# Mutations in a nanobody modelled against a tail assembly chaperone

The nanobody covered a largely helical surface of its target, a tail assembly chaperone. This surface combined a run of acidic side chains, an arginine and a group of hydrophobic residues. All structures and outcomes here are predictions, and no measured affinity supports them.

Target sequence: MTAKFKLVPGGTFKHNVEIPMAGTDELQKLEFVFKRLNTDELKDVQKNFQTRVEELDEQYKTTALSATERDEILRPYMVEYVLAVAEGWELKDEFGAENLAVLLVNYPRAFEAISIQYQRELWSIRQKP

Starting nanobody: QVQLVESGGGLVQAGGSLRLSCAASGSVFIISAMGWYRQAPGKERELVAAIRTVRGKTYYADSVKGRFTISRDNAKNTVYLQMNSLKPEDTAVYYCAARDFLLDREYWGQGTQVTVSS

Here is the predicted structure of the unmutated complex.
Amino acid sequence: MTAKFKLVPGGTFKHNVEIPMAGTDELQKLEFVFKRLNTDELKDVQKNFQTRVEELDEQYKTTALSATERDEILRPYMVEYVLAVAEGWELKDEFGAENLAVLLVNYPRAFEAISIQYQRELWSIRQKP
Amino acid sequence: QVQLVESGGGLVQAGGSLRLSCAASGSVFIISAMGWYRQAPGKERELVAAIRTVRGKTYYADSVKGRFTISRDNAKNTVYLQMNSLKPEDTAVYYCAARDFLLDREYWGQGTQVTVSS
Repeated sequence: MTAKFKLVPGGTFKHNVEIPMAGTDELQKLEFVFKRLNTDELKDVQKNFQTRVEELDEQYKTTALSATERDEILRPYMVEYVLAVAEGWELKDEFGAENLAVLLVNYPRAFEAISIQYQRELWSIRQKP
Repeated sequence: QVQLVESGGGLVQAGGSLRLSCAASGSVFIISAMGWYRQAPGKERELVAAIRTVRGKTYYADSVKGRFTISRDNAKNTVYLQMNSLKPEDTAVYYCAARDFLLDREYWGQGTQVTVSS
């Protein structure tokens, strides 16, 4: 069955995000329910995040912050980013700000993995064999 | 991660102009600023110009103010350095850099040679 073309597809799609874990080369898979944003909507989400990064970088330009401190400062905005592009996941833990923060604390590279792989899937920029 | 590719260097006579380009790819939304550094033989690397990637605020070294202009093409994630009224003292390898606040570091391009003959 071939789906009919829709000018404004909307809705959601599921995608497995591959997340690095310390102590192994094997990527951990976590399936998200992502929103099918259009390119303008994604650009707005990314611009909002980049604006926060720019503001924090200026605010702390003369302060020696550790990597852990920088991660703690950015984590609320990383959670906002994920909530803007996703509405669920395969875990029994409730999807939301609290459990997303727990994910990001336990998997420091999860935000990068989620954001990059979502962008690749949305823009269809997957590497080809 | 973020990759930076410079272009536009070369040989030019004093008083001439060059335009450097730096294209960024990868996780560019984590970058808070982009800019240009230069290093002449036997000298320390120095900041030449920088621009905030969203708000567009610019910074210039005193030695280049009024002669160099940094700008950004948001659609292409590319920054430019327009270098006018070039002097032999501007001869250096010019490096593009992008600032990552989370890791508190810069990503660097490979560098492009600018040579200004008298």

Residues are numbered sequentially along each chain, without an antibody numbering scheme. In the starting model, the binder's CDR1 loop lay against target Phe49, Val53 and Phe111. CDR2 faced target Gln50, Glu54, Asp57 and Glu58, and CDR3 reached target Asp57, Arg70, Leu74 and Met78. Each design carried one binder mutation and was compared with the template, the best design up to that point.

## Thr53Phe

Binder Thr53, in CDR2, formed a hydrogen bond with target Gln50. The phenylalanine design underperformed the template in silico and could not be placed reliably on the target. Loss of the hydroxyl, the added bulk of the ring or both may have been responsible.

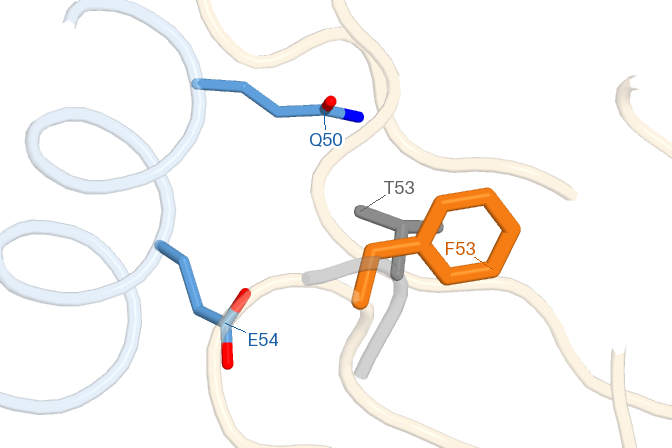
Thr53Phe near target Gln50 and Glu54, with the old side chain in gray, the new one in orange and target residues in blue. In every panel, a dashed line is a polar contact in that particular model; the discussion ignores those that don't recur across predictions.

## Val28Leu

Binder Val28, in CDR1, only grazed target Gln50. With leucine there, the design outperformed in silico and became the template. Leu28 made no consistent contact with the target, so the contacts did not explain the gain. An effect on the shape of the loop was one possibility.

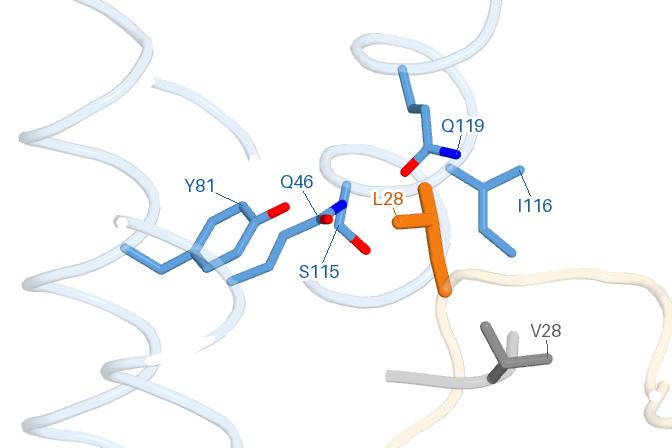
Val28Leu with target Gln46, Tyr81, Ser115, Ile116 and Gln119.

## Val54Ile

Binder Val54, in CDR2, rested against target Lys47, Gln50 and Glu54, and its backbone hydrogen-bonded to that glutamate. Isoleucine underperformed by a wide margin in silico, leaving the binder's position uncertain. The mutation added just one methylene group, and the contacts gave no clear reason for so large an effect on this template.

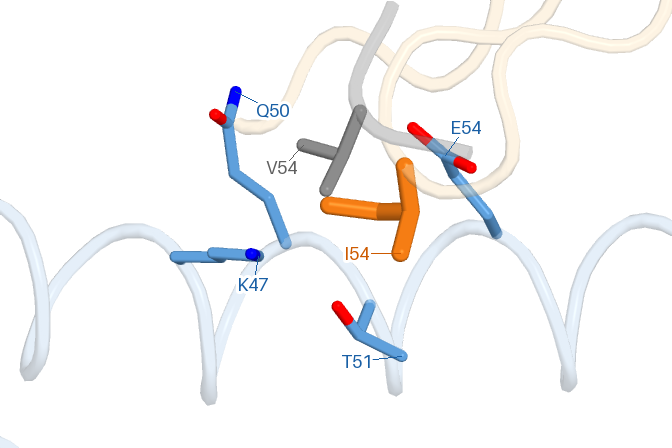
Val54Ile with target Lys47, Gln50, Thr51 and Glu54.

## Arg52Asn

Binder Arg52, in CDR2, lay along target Glu54 and formed salt bridges with target Asp57 and Glu58. The asparagine design strongly underperformed in silico, and no dependable complex emerged. A short, neutral amide probably could neither reach both carboxylates nor offset their charge.

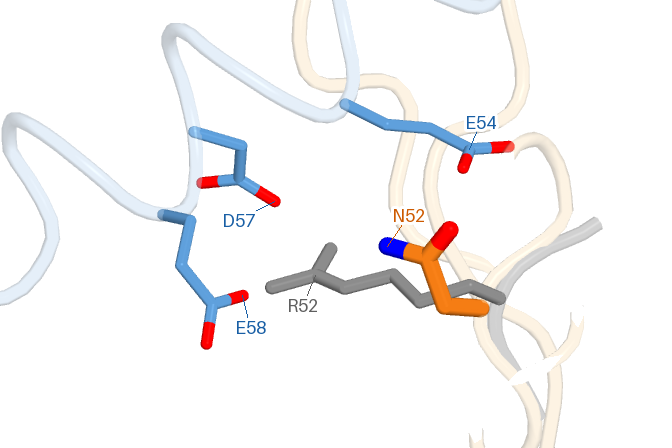
Arg52Asn with target Glu54, Asp57 and Glu58.

## Arg52Met

Methionine was next substituted for the same arginine, the partner of target Asp57 and Glu58. It too underperformed badly in silico, with no well-defined binding mode. Methionine retains much of arginine's length and flexibility, which suggested that the position needed the charged, hydrogen-bonding tip as well as reach.

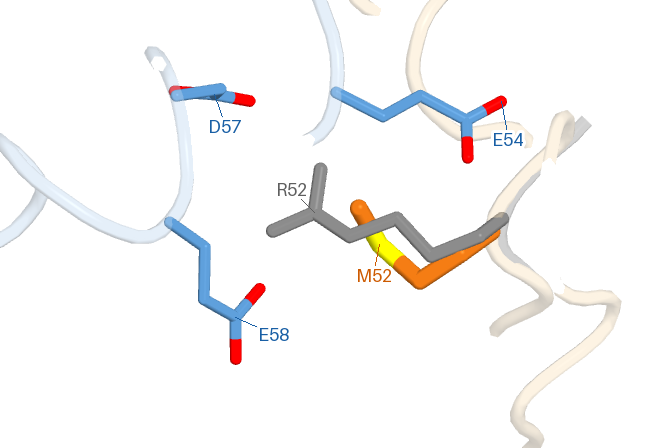
Arg52Met with target Glu54, Asp57 and Glu58.

## Asp104Asn

Binder Asp104, in CDR3, sat against target Arg70 and formed a salt bridge with it. In silico, asparagine fell far short of the template, and the docking became unreliable. The amide preserves the size of aspartate without its charge, so this template may have depended on the ion pair to hold CDR3 in place.

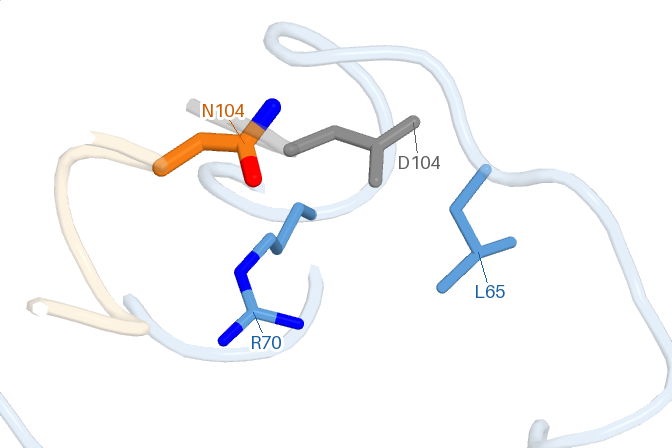
Asp104Asn with target Leu65 and Arg70.

## Arg99Gln

Binder Arg99, in CDR3, contacted target Asp57 through a salt bridge, but also lay near the like charge of target Arg70. Glutamine underperformed markedly in silico and yielded no trustworthy placement. Any relief from repulsion was apparently outweighed by losing the attraction to Asp57.

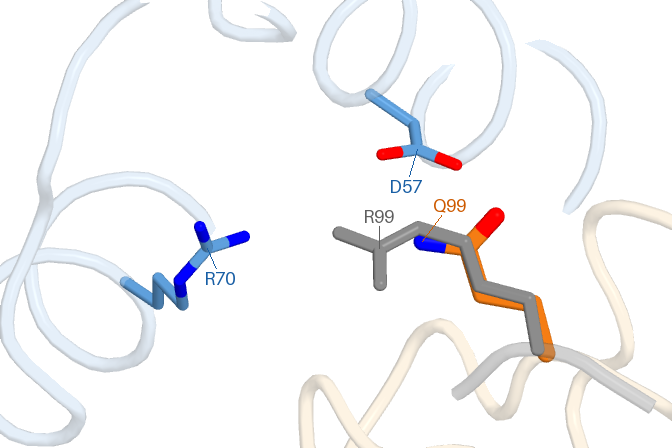
Arg99Gln with target Asp57 and Arg70.

## Phe101Lys

The ring of binder Phe101, in CDR3, lay among target Val53, Leu56, Asp57, Arg70 and Leu74, while its backbone hydrogen-bonded to Arg70. The lysine design heavily underperformed in silico, and its orientation was unresolved. Lysine probably matched this partly greasy site poorly, lacking a broad nonpolar face and bringing a positive charge close to Arg70.

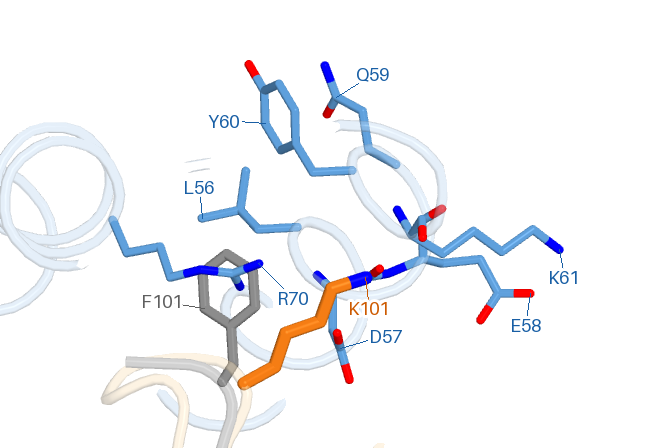
Phe101Lys with nearby target residues, including Leu56, Asp57, Tyr60 and Arg70.

## Ser32Lys

Binder Ser32, in CDR1, fitted against target Val53, Glu54 and Asp57 and hydrogen-bonded to Asp57. Lysine underperformed severely in silico, with no credible arrangement of the two chains. Although a positive charge might suit the acidic neighbours, the long side chain probably did not fit the space that serine occupied.

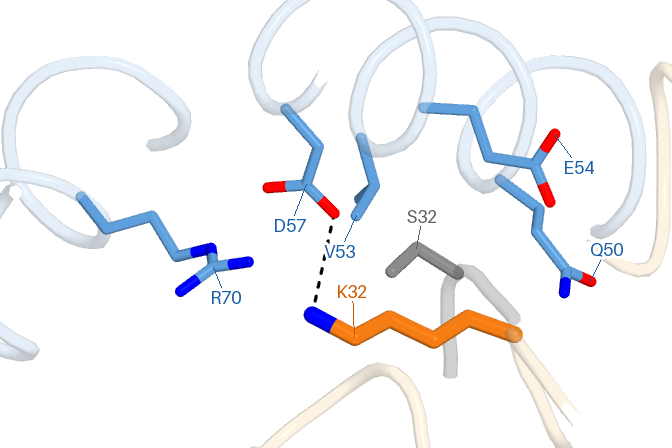
Ser32Lys with target Gln50, Val53, Glu54, Asp57 and Arg70.

## Ser32Gly

Glycine was then tried in place of the same serine, whose hydrogen bond ran to target Asp57. This design also greatly underperformed in silico and lacked a settled position. Glycine removes the hydroxyl and can loosen a loop. Together, the two mutations suggested a need for a small side chain able to hydrogen-bond.

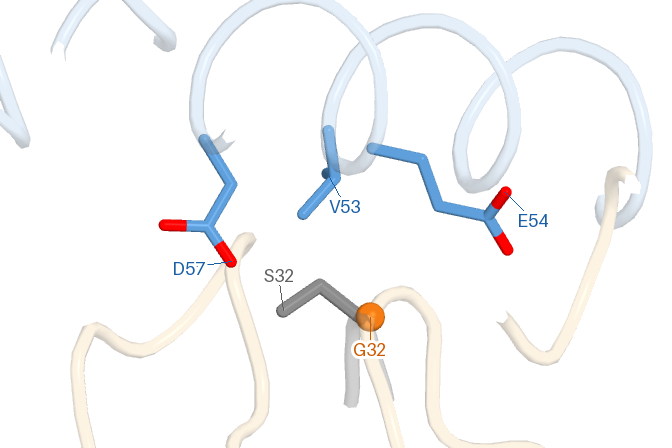
Ser32Gly with target Val53, Glu54 and Asp57.

## Arg55Ala

Binder Arg55, in CDR2, lay against target Glu54 and Glu55. It engaged Glu54 through a salt bridge and hydrogen bonds involving the backbones of both chains. The alanine design underperformed sharply in silico, and the complex was poorly defined. A methyl group offers no polar contact to Glu54, which may account for the loss.

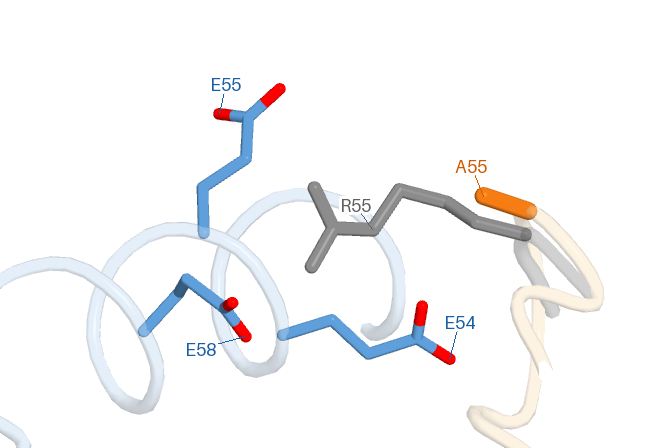
Arg55Ala with target Glu54, Glu55 and Glu58.

## Leu28His

Binder Leu28, introduced earlier, had no persistent partner on the target. Histidine nevertheless underperformed by a large margin in silico, and the binder could not be located with confidence. The contacts again offered no explanation, though CDR1 may have been better supported by an aliphatic residue than by a polar ring.

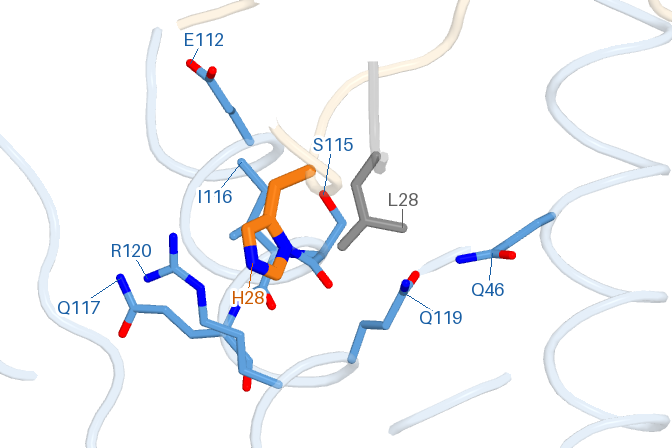
Leu28His with nearby target residues, including Gln46, Ser115, Ile116 and Gln119.

## Arg55Ser

Serine was substituted for binder Arg55, which still contacted target Glu55 and formed its salt bridge with target Glu54. The design outperformed in silico and became the template, now carrying Val28Leu/Arg55Ser.

Ser55 kept a backbone hydrogen bond to target Glu54 and made a further hydrogen bond to it. Nearby, binder Thr53 lost a hydrogen bond to that glutamate, and binder Val54 lost contact with target Lys47. Set beside the alanine result, this suggested that a polar side chain able to engage Glu54 mattered more than a positive charge. The contacts did not show why serine surpassed arginine.

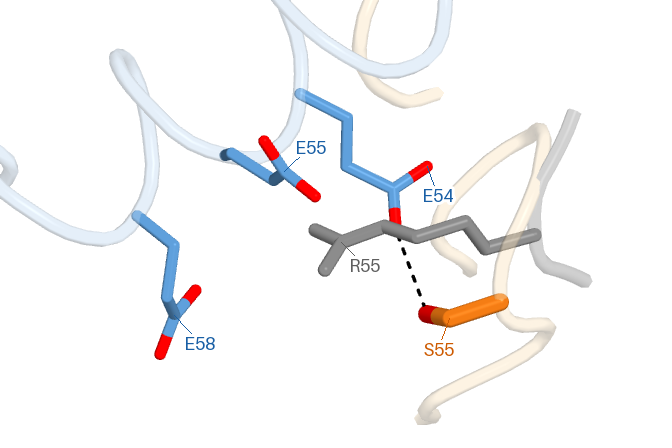
Arg55Ser with target Glu54, Glu55 and Glu58.

## Ile30Phe

Binder Ile30, in CDR1, made only marginal contact with target Phe49 and Val53. Phenylalanine outperformed by a wide margin in silico, and this design was carried forward as the template.

The new ring nestled against target Phe49, Leu74, Met78, Phe111 and Glu112. It probably filled a mostly hydrophobic patch that isoleucine had hardly reached. Other contacts shifted as well: binder Ser27 gained a hydrogen bond to target Glu112, binder Phe29 exchanged target Gln46 for Ile116, and binder Val54 regained target Lys47. Binder Ile31 lost its backbone hydrogen bond to target Gln50, and binder Ser32 no longer touched target Val53.

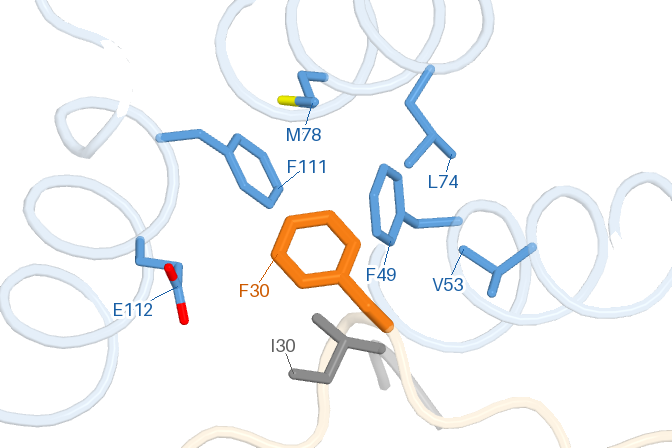
Ile30Phe with target Phe49, Val53, Leu74, Met78, Phe111 and Glu112.

## Phe101His

In the new template, binder Phe101 contacted target Leu56, Asp57, Arg70 and Leu74 and retained its backbone hydrogen bond to Arg70. Histidine underperformed drastically in silico, giving no reliable model of the complex. Its ring is smaller and more polar, so this result and the lysine one both pointed to a need for a large hydrophobic side chain.

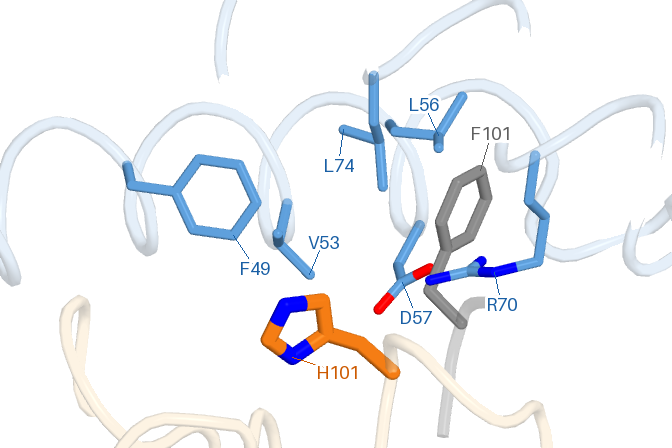
Phe101His with target Phe49, Val53, Leu56, Asp57, Arg70 and Leu74.

## Val54Ile on the Val28Leu/Ile30Phe/Arg55Ser template

Here binder Val54 touched target Lys47 and Gln50, with a backbone hydrogen bond to target Glu54. Isoleucine performed about as well as the template in silico and was not retained. Ile54 kept the hydrogen bond and the Gln50 contact, and it touched target Thr51 instead of Lys47. The earlier penalty therefore seemed to depend on the surrounding sequence, although the effects of Ser55 and Phe30 could not be separated.

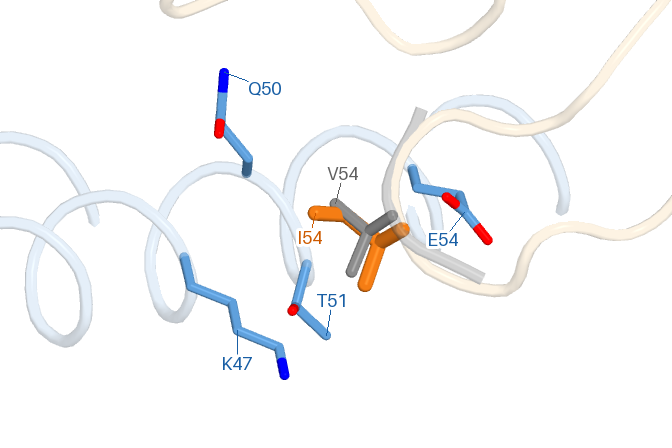
Val54Ile with target Lys47, Gln50, Thr51 and Glu54.

## Arg52Gly

Binder Arg52 still lay against target Glu54 and bridged target Asp57 and Glu58. Replacing it with glycine gave a design that underperformed steeply in silico and had no clear binding position. Like asparagine and methionine, glycine removed the positive charge, and the improved template apparently still relied on those salt bridges.

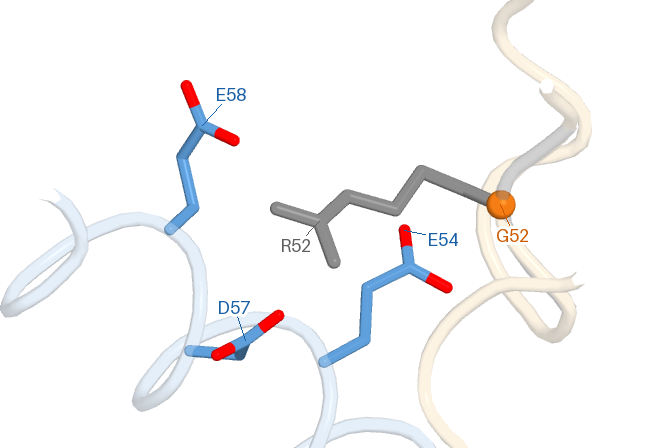
Arg52Gly with target Glu54, Asp57 and Glu58.

## Asp104Asn on the Val28Leu/Ile30Phe/Arg55Ser template

Binder Asp104 had kept its contact and salt bridge with target Arg70. This time asparagine roughly matched the template in silico, and aspartate was kept. Asn104 remained against Arg70, with a hydrogen bond replacing the ion pair. Better anchoring elsewhere may have made the charge dispensable, but no design isolated which earlier mutation allowed this.

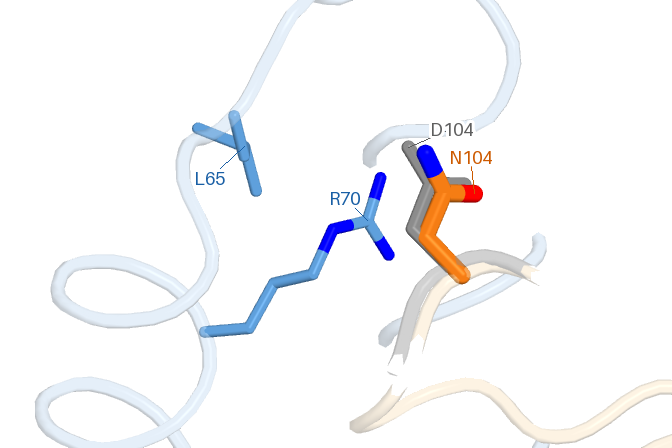
Asp104Asn with target Leu65 and Arg70.

## The best design and what the target favored

The best design was Val28Leu/Ile30Phe/Arg55Ser. It far outperformed the starting nanobody in silico, and its interface was predicted with confidence. In this model, the backbone of binder Leu28 also hydrogen-bonded to target Gln50.

Final nanobody: QVQLVESGGGLVQAGGSLRLSCAASGSLFFISAMGWYRQAPGKERELVAAIRTVSGKTYYADSVKGRFTISRDNAKNTVYLQMNSLKPEDTAVYYCAARDFLLDREYWGQGTQVTVSS

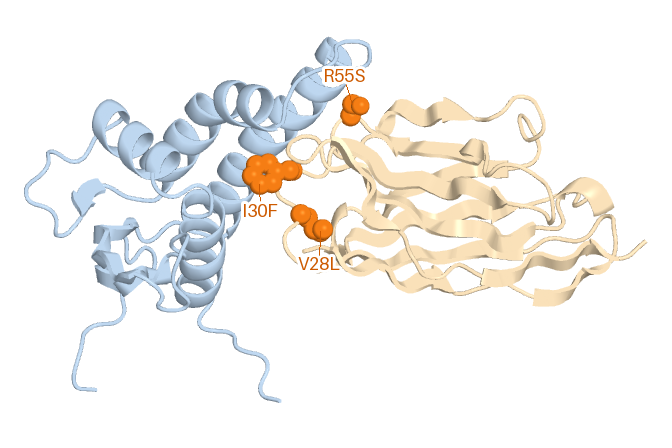
The whole final complex, with the target in pale blue, the binder in pale orange and the side chains that differ from the start as orange spheres.

The predictions favored large nonpolar side chains on the target's hydrophobic surface. Binder Phe30, against target Phe49, Leu74, Met78 and Phe111, gave the largest gain, and binder Phe101, beside target Leu56 and Leu74, tolerated neither polar replacement. Binder Phe29 and Leu102 extended this packing but were never mutated.

At the target's acidic stretch, the models favored binder Arg52 for Asp57 and Glu58, binder Arg99 for Asp57, and serines at binder positions 32 and 55 to hydrogen-bond with Asp57 and Glu54, respectively. Leucine was preferred at binder position 28 for unclear reasons. Valine or isoleucine at binder position 54, and aspartate or asparagine at 104 opposite target Arg70, were comparable only on the final template.

The predictions argued against removing the binder's charge at positions 52 or 99, placing lysine or histidine at 101, and either enlarging or stripping the side chain at 32. They also disfavored alanine at 55, histidine at 28 and phenylalanine at 53.